# Substitutions in a minibinder against a SOUL heme-binding protein

The target is the SOUL heme-binding protein from Methanohalophilus.

Target sequence: MGVPTAEYDVLEKPADDIEIRYYPEMVIARTNASSSKEAFRKIAAYIFGSNEKQLKISMTTPVITCYPQEEGMEMAFVLPEEFTSTKPPAPLSEDVVLQTLSPRRIAVVKFRGSISDAIISHKRSYLEQFLDSHDYIHKGLFFRLSYDPPWVPDFLKRHEIATRIE

Starting binder sequence: ELDPKKLFEKLKKMSKEEIKEEVKKLNKEYPGELHFKIDDNFYFVSFAKEPIDDVDADIEEENGITFISAGLYKDGKEVDFIILAERN

Modelled complex:
């Protein structure tokens, strides 16, 4: 059985591989790092007890990854739903930031299998072209959502390229 | 076969350079294998299916937790990683 997943409502399915979703308020723990290893370690430390209450926090999916162009990456974990109404413990590390995300609409393109820069670029372009041709307004920031735990074979792993829309 | 807890104990006794070489060796022995365990400790060991040519290893301590981590690289790109953590 996998880890818990952040809840959302599907508003539209304009294509077999594209959804428009509504995500309610969420709290995330986010960090920037030069590599996935470093980003994951920093957030794992927070959920494993590197916080003011030394509390172990359940891991949830999706793991959110954004690649701002030049320098490494940003990674975020969605905290359990209870932390939208109960204050999460403060991180002990300056590298981890808690953020409340307002309810929002997200457009996604879904795909499975191995991932590469070429596949990501293609999926991003495909989603961007779809949104533009259907008069959706987006900010141009695209991110990846990863849903499968590490033990799932690569060819079965679910991936999504996503962006916030208005 | 591969036991993440025994791996942690082994790597903890090594220098960064020794860890890099050990991880390269293990990636050859267990290509594509994943070993994951969360209990009182945290172990995530994911080896690349392909040969790797570089490893970025660290041993760090944060708030009473010892982390041993390794990034696995091929042609300058991170292809996988390992994180092993035990509370002191």
């Amino acid at each position: 059985m996998g880890v818990p997943t952040a809840e959302y409502d599907v508003l539209e399915k304009p294509a077999d591989d594209i959804e428009i979703r509504y995500y309610p308020e969420m709290v995330i723990a986010r960090t920037n790092a030069s590599s996935s290893k470093e980003a994951f370690r920093k957030i794992a430390a927070y959920i494993f007890g590197s916080n003011e209450k030394q509390l172990k926090i359940s891991m949830t999916t999706p793991v959110i990854t954004c690649y701002p162009q030049e320098e490494g990456m940003e990674m975020a974990f969605v905290l359990p739903e209870e932390f939208t109404s109960t204050k999460p413990p403060a991180p002990l590390s300056e590298d981890v930031v808690l953020q409340t995300l307002s309810p929002r609409r997200i457009a996604v393109v879904k795909f499975r299998g191995s991932i590469s820069d070429a596949i990501i670029s293609h999926k991003r372009s495909y989603l961007e072209q779809f949104l533009d041709s259907h008069d959706y307004i987006h900010k141009g920031l695209f991110f990846r959502l990863s849903y499968d735990p590490p033990w799932v074979p690569d060819f079965l792993k679910r991936h999504e390229i996503a962006t916030r829309i208005e | 076969e591969l036991d993440p807890k025994k791996l942690f104990e082994k790597l903890k006794k090594m220098s960064k350079e020794e860890i890099k070489e050990e991880v390269k060796k293990l990636n050859k022995e267990y290509p594509g294998e994943l070993h994951f365990k969360i209990d009182d400790n945290f172990y995530f060991v994911s080896f690349a299916k392909e040969p790797i040519d570089d490893v970025d290893a660290d041993i760090e301590e944060e708030n009473g937790i010892t982390f041993i981590s390794a990034g696995l690289y091929k042609d300058g790109k991170e292809v996988d990683f390992i994180i092993l953590a035990e509370r002191n």

All structures and effects on binding come from a computational model, not from measurement.

## I65S and F67D

The I65S/F67D mutant ranks far lower than the starting design, which remains the baseline. Binder I65 originally rests against target F48, and binder F67 against target R41 and A45. The mutant cannot be placed reliably, probably because small polar side chains leave this largely nonpolar patch uncovered.

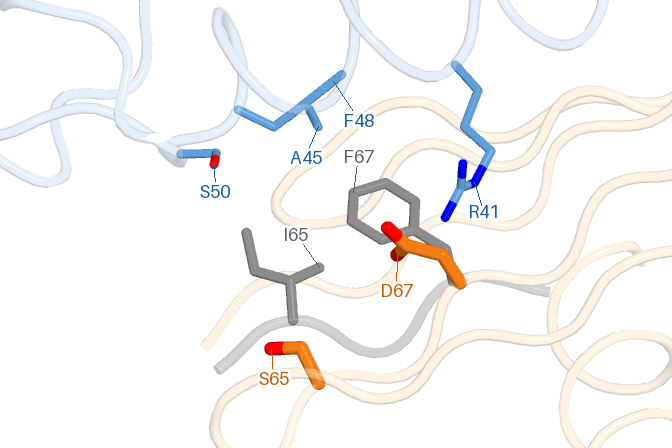
F67D and I65S near target R41, A45, F48 and S50, with old side chains in gray, new ones in orange and target residues in blue. Only one of the repeated predictions is pictured each time, with dashes for its possible hydrogen bonds; some don't hold up in repeat predictions, and the text doesn't count them.

## L34A and F36Y

Together, L34A and F36Y are predicted to strengthen binding, and this mutant becomes the baseline. In the binder's first strand, alanine keeps leucine's contacts with target P150 and W151, while tyrosine keeps W151 but trades P150 for V3 and M59. Binder F42 also gains target F48, and binder F44 gains target F40, suggesting that the sheet settles closer. This mutant does not separate the substitutions' effects.

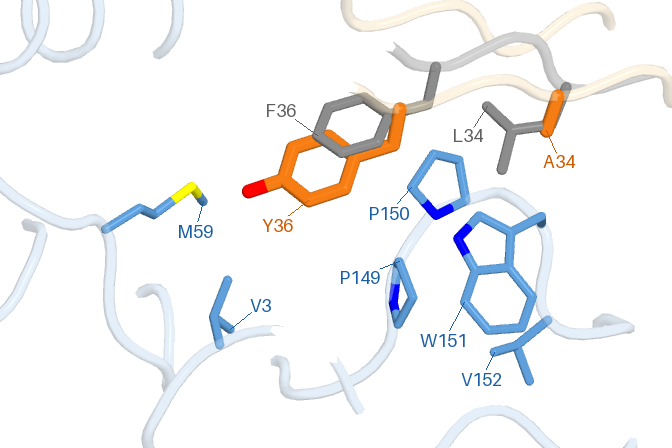
F36Y and L34A beside target V3, M59, P150 and W151.

## D40I, F42W, E62D and F81Y

Combining D40I, F42W, E62D and F81Y is predicted to impair binding severely, so the baseline stands. Binder positions 40 and 62 lose their salt bridges to target K56 and R41, respectively. The tryptophan leaves target F40 and reaches I47 and M59, possibly displacing binder Y36, which loses M59. Binder Y81 keeps phenylalanine's contacts. Lost charge pairing and crowding could both contribute.

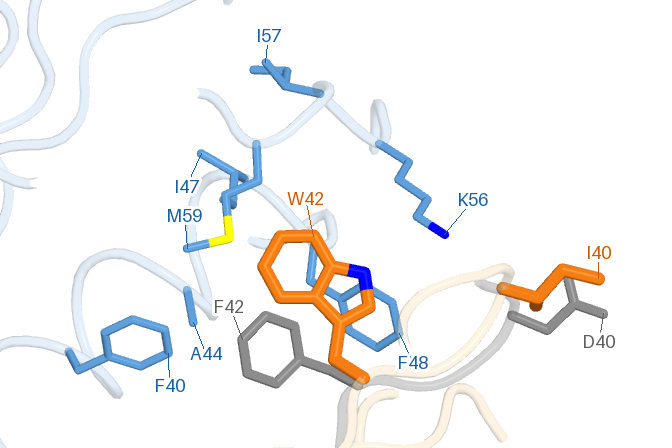
F42W and D40I with target F40, A44, I47, F48, K56 and M59.

## E62R, K77I, I82K and R87A

The mutant carrying E62R, K77I, I82K and R87A ranks far lower and is dropped. In the baseline, binder E62 and K77 form salt bridges with target R41 and D117, binder R87 hydrogen-bonds to the backbone of target F48, and binder I82 grazes target K37. No dependable arrangement emerges for the mutant, whose new positive charges may repel target R41 and K37.

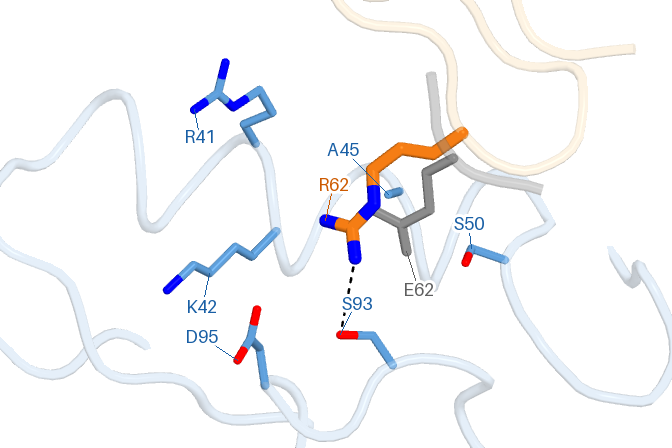
E62R near target R41, K42, A45 and S50.

## D39E

D39E leaves predicted binding essentially unchanged and is not retained. This binder loop residue hydrogen-bonds to target K56 through its backbone, which presumably makes side-chain length unimportant. A salt bridge appears between binder K49 and target D154 without evident benefit.

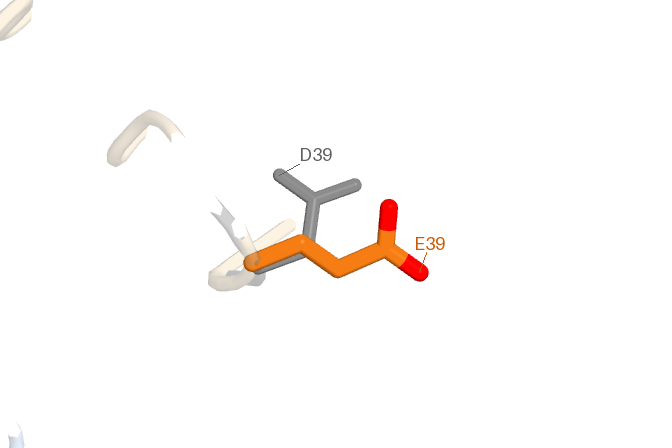
D39E, with no target residue close enough to be drawn.

## A34M

With A34M, the binder is predicted to bind more weakly, and alanine stays. Methionine still touches target P150 and W151, but binder Y36 loses target M59 and binder F44 loses target F40. Both contacts are also absent with the original leucine, suggesting that bulk here holds the sheet away from the target.

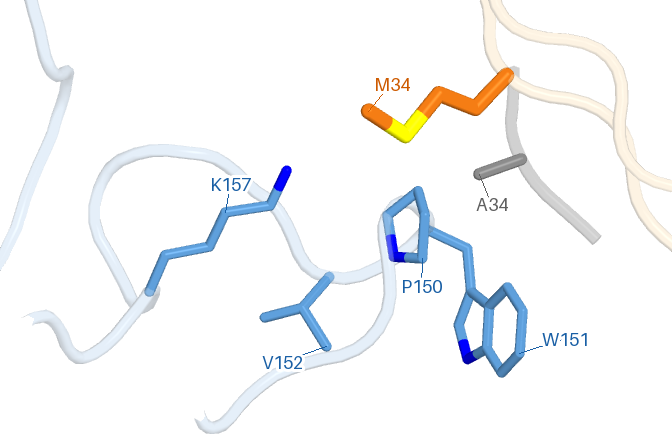
A34M beside target P150, W151, V152 and K157.

## Y36F

The reversion Y36F is predicted to stabilize the complex and is carried forward. Phenylalanine keeps target M59 and W151 and exchanges V3 for M1 and P150, a nonpolar setting that may suit a ring without a hydroxyl. Binder K49 pairs with target D154, while binder R87 approaches the like-charged target K56. The new baseline differs from the start only by L34A, isolating that substitution as favorable.

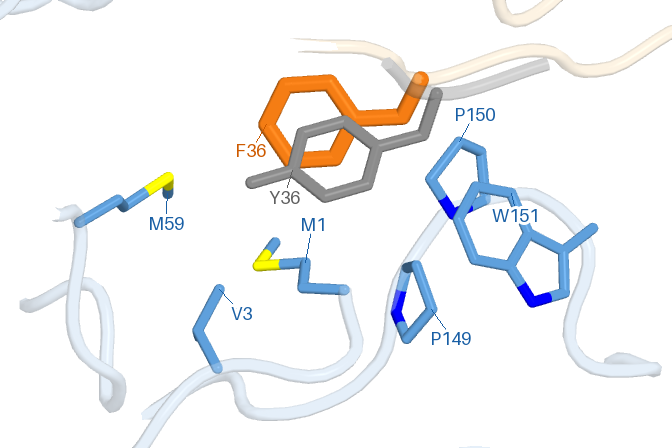
Y36F among target M1, V3, M59, P150 and W151.

## E60D and Y73Q

The E60D/Y73Q mutant ranks about level with the baseline, which is kept. Aspartate preserves the salt bridge to target R41 but no longer lies against its side chain, and glutamine loses tyrosine's marginal contact with target S35. Hydrogen bonds from binder S69 to target K37 and from binder E78 to the target S36 side chain also disappear, as does E78's contact with target S35, apparently at little cost.

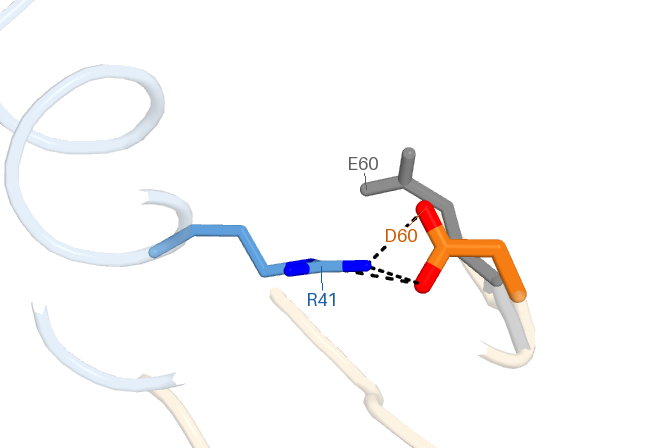
E60D beside target R41.

## A34G, H35K, F67W and I83V

The mutant with A34G, H35K, F67W and I83V is predicted to bind more tightly and becomes the baseline. In the fourth strand, tryptophan retains target R41 and A45 and extends over A44 and F48, while valine in the fifth keeps target F40 and R41. Binder G34 and K35 only brush target W151, which binder F44 and S46 now reach.

Some contacts lapse: binder F36 with target P150, the backbone hydrogen bond from binder D56 to target K37, and the packing of binder E60 against target R41. Broader nonpolar coverage plausibly outweighs these losses, although no single substitution can be credited from this mutant.

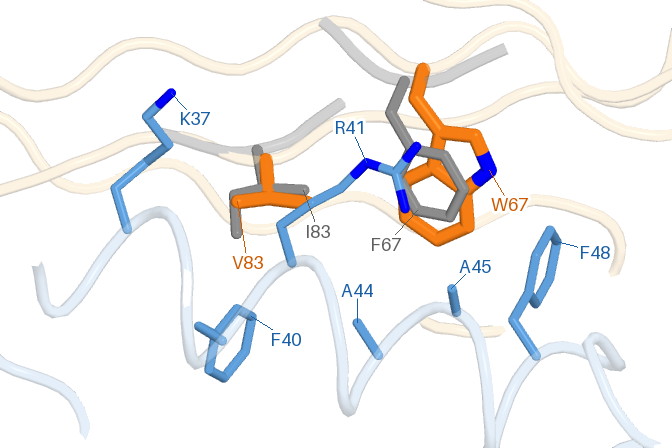
F67W and I83V with target K37, F40, R41, A44, A45 and F48.

## E78Q

E78Q is predicted to weaken binding sharply, so glutamate stays. Binder E78 lies against target S35 and S36 and hydrogen-bonds to the S36 side chain and the backbone of S36 and K37, where a helix begins. With glutamine, the binder's position becomes uncertain. A carboxylate suits the exposed amide groups and partial positive charge at a helix's start, so the charge itself probably matters.

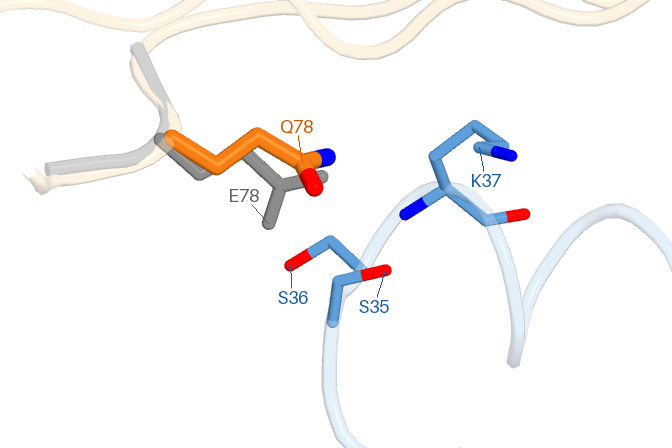
E78Q overlaid on the baseline pose, with target S35, S36 and K37.

## D39H

D39H makes no appreciable difference to the ranking and is not adopted. The backbone hydrogen bond to target K56 persists, as it does with glutamate, again suggesting that this side chain contributes little.

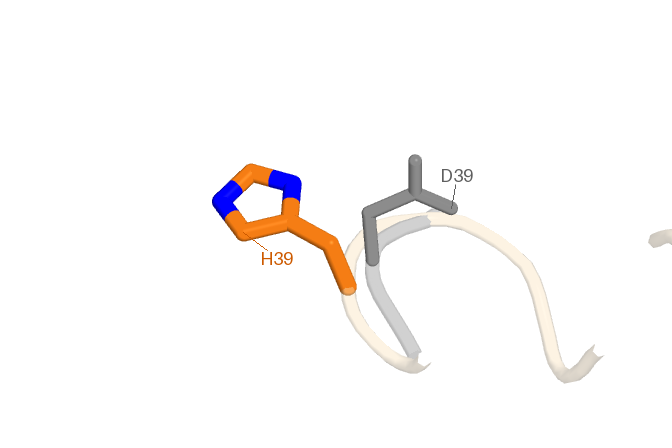
D39H, with no target residue near enough to appear.

## F36Y, S46H, D58F and E60D

Together, F36Y, S46H, D58F and E60D are predicted to destabilize the complex greatly, and none is kept. Binder F58 loses aspartate's salt bridge to target K37. Binder H46 hydrogen-bonds to the backbone of target P150, but both it and binder F44 lose target W151. Tyrosine adds target V3, and binder D60 still pairs with target R41. The losses at K37 and W151 may compound the disadvantage already seen for tyrosine.

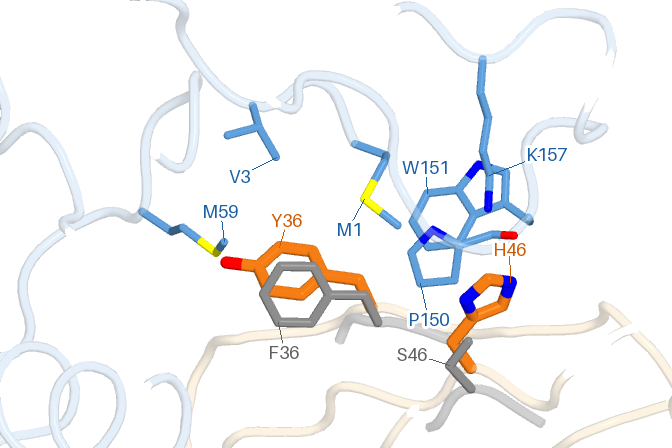
F36Y and S46H near target V3, M59, P150 and W151.

## G34A, F36K, D39E and F81Y

The G34A/F36K/D39E/F81Y mutant ranks lower, leaving the baseline in place. Alanine regains target P150 and W151, while binder F44 and S46 lose W151. Lysine keeps target W151 but loses M59, and binder D58 nears the like-charged target E38. Binder positions 39 and 81 keep their contacts. Replacing an aromatic ring with a charge in a nonpolar patch is one plausible cause.

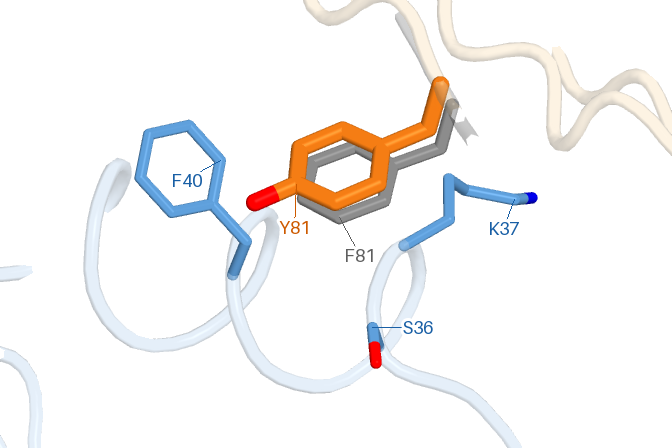
F81Y beside target S36, K37 and F40.

## D40P and D58G

D40P with D58G is predicted to impair binding markedly, and the pair is discarded. The baseline aspartates form salt bridges with target K56 and K37, respectively, and binder D40 adds a backbone hydrogen bond to K56. The mutant has no trustworthy placement. Besides removing these charges, proline may distort the binder's loop and glycine may loosen its third strand.

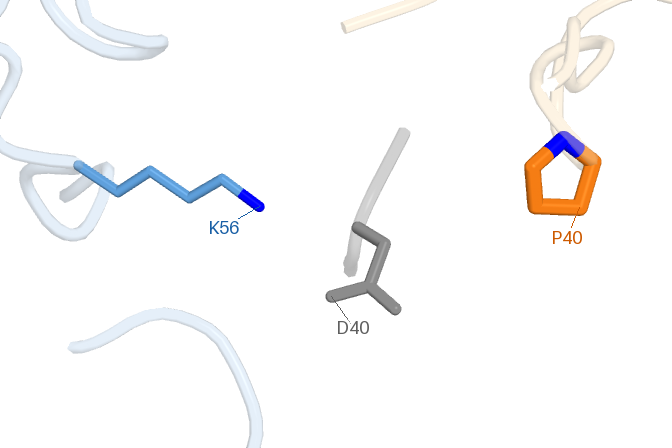
D40P superimposed on the baseline pose, beside target K56.

## W67Y

W67Y is predicted to weaken binding, so tryptophan remains. Like the original phenylalanine, tyrosine contacts target R41 and A45 but misses A44 and F48. This single substitution supports the inference that the larger indole ring covers the target helix better.

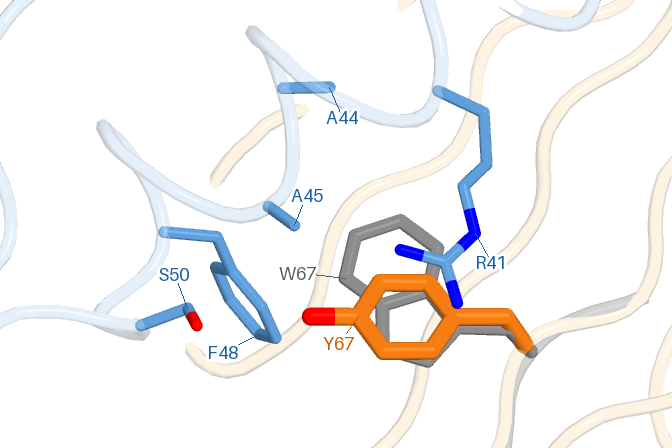
W67Y with target R41, A44, A45, F48 and S50.

## K49R, Y73N, E78Y and R87F

The combination of K49R, Y73N, E78Y and R87F ranks far lower and is set aside. In the baseline, binder K49 pairs with target D154, binder Y73 skims target S35, binder E78 caps the target helix, and binder R87 sits near target K56. The mutant's contacts cannot be assigned with confidence. Given the E78Q result, losing the glutamate could be sufficient.

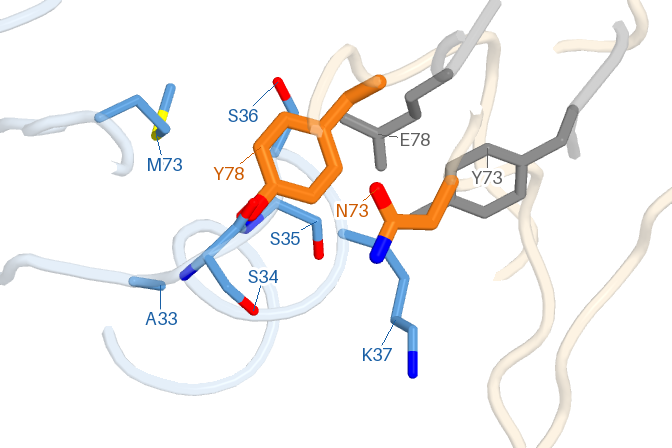
E78Y and Y73N overlaid on the baseline pose, near target S34, S35, S36 and K37.

## F36W, N63Y, Y73N and E78Q

With F36W, N63Y, Y73N and E78Q, the binder is predicted to bind much more weakly, and the baseline holds. Beforehand, binder F36 rests against target M59 and W151, while binder N63 and Y73 only graze target L92 and S35. The mutant adopts no well-defined position. Because E78Q alone has the same effect, little can be inferred about the other substitutions.

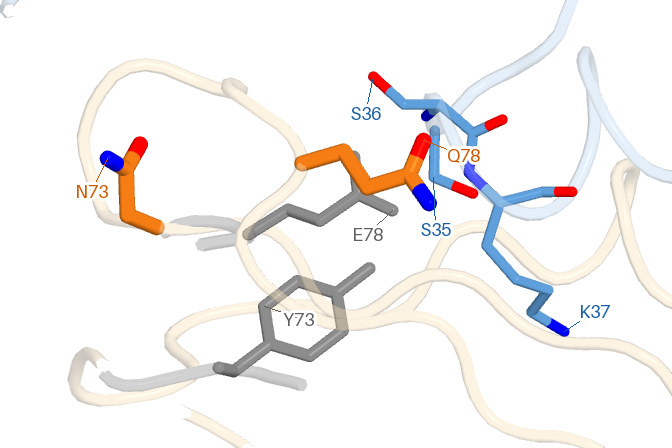
E78Q and Y73N superimposed on the baseline pose, with target S35, S36 and K37.

## L34G, H35K, F67W and I83V relative to the start

The best design overall carries L34G, H35K, F67W and I83V. It ranks far higher than the starting binder, and its interface is predicted with confidence.

Final binder sequence: ELDPKKLFEKLKKMSKEEIKEEVKKLNKEYPGEGKFKIDDNFYFVSFAKEPIDDVDADIEEENGITWISAGLYKDGKEVDFIVLAERN

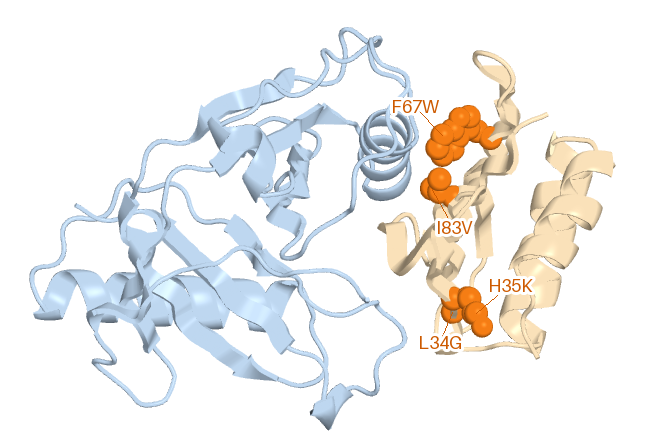
The whole final complex, with the target in pale blue, the binder in pale orange and side chains that differ from the start as orange spheres.

The predictions favor a nonpolar sheet face bordered by acidic residues. Tryptophan is preferred at binder position 67, spanning target R41, A44, A45 and F48, while binder F42, F44, I65, F81 and V83 cover the surface around target F40 and F48. Near target M59, P150 and W151, the preference is for phenylalanine at binder position 36 and a small residue, alanine or glycine, at 34.

The clearest polar requirement is glutamate at binder position 78, capping the target helix at S36 and K37. Acids also appear favored at binder position 40, facing target K56, at 58, facing K37, and at 60 and 62, facing R41, although that evidence comes from combined substitutions. Binder position 39 tolerates both replacements tried, and position 60 appears to accept either acid.

The predictions disfavor neutralizing binder E78, a long side chain at 34, and tyrosine in place of F36 or W67. Less directly, they argue against small polar residues at binder positions 65 and 67, a charge at 36, and positive charges facing target K37 or R41.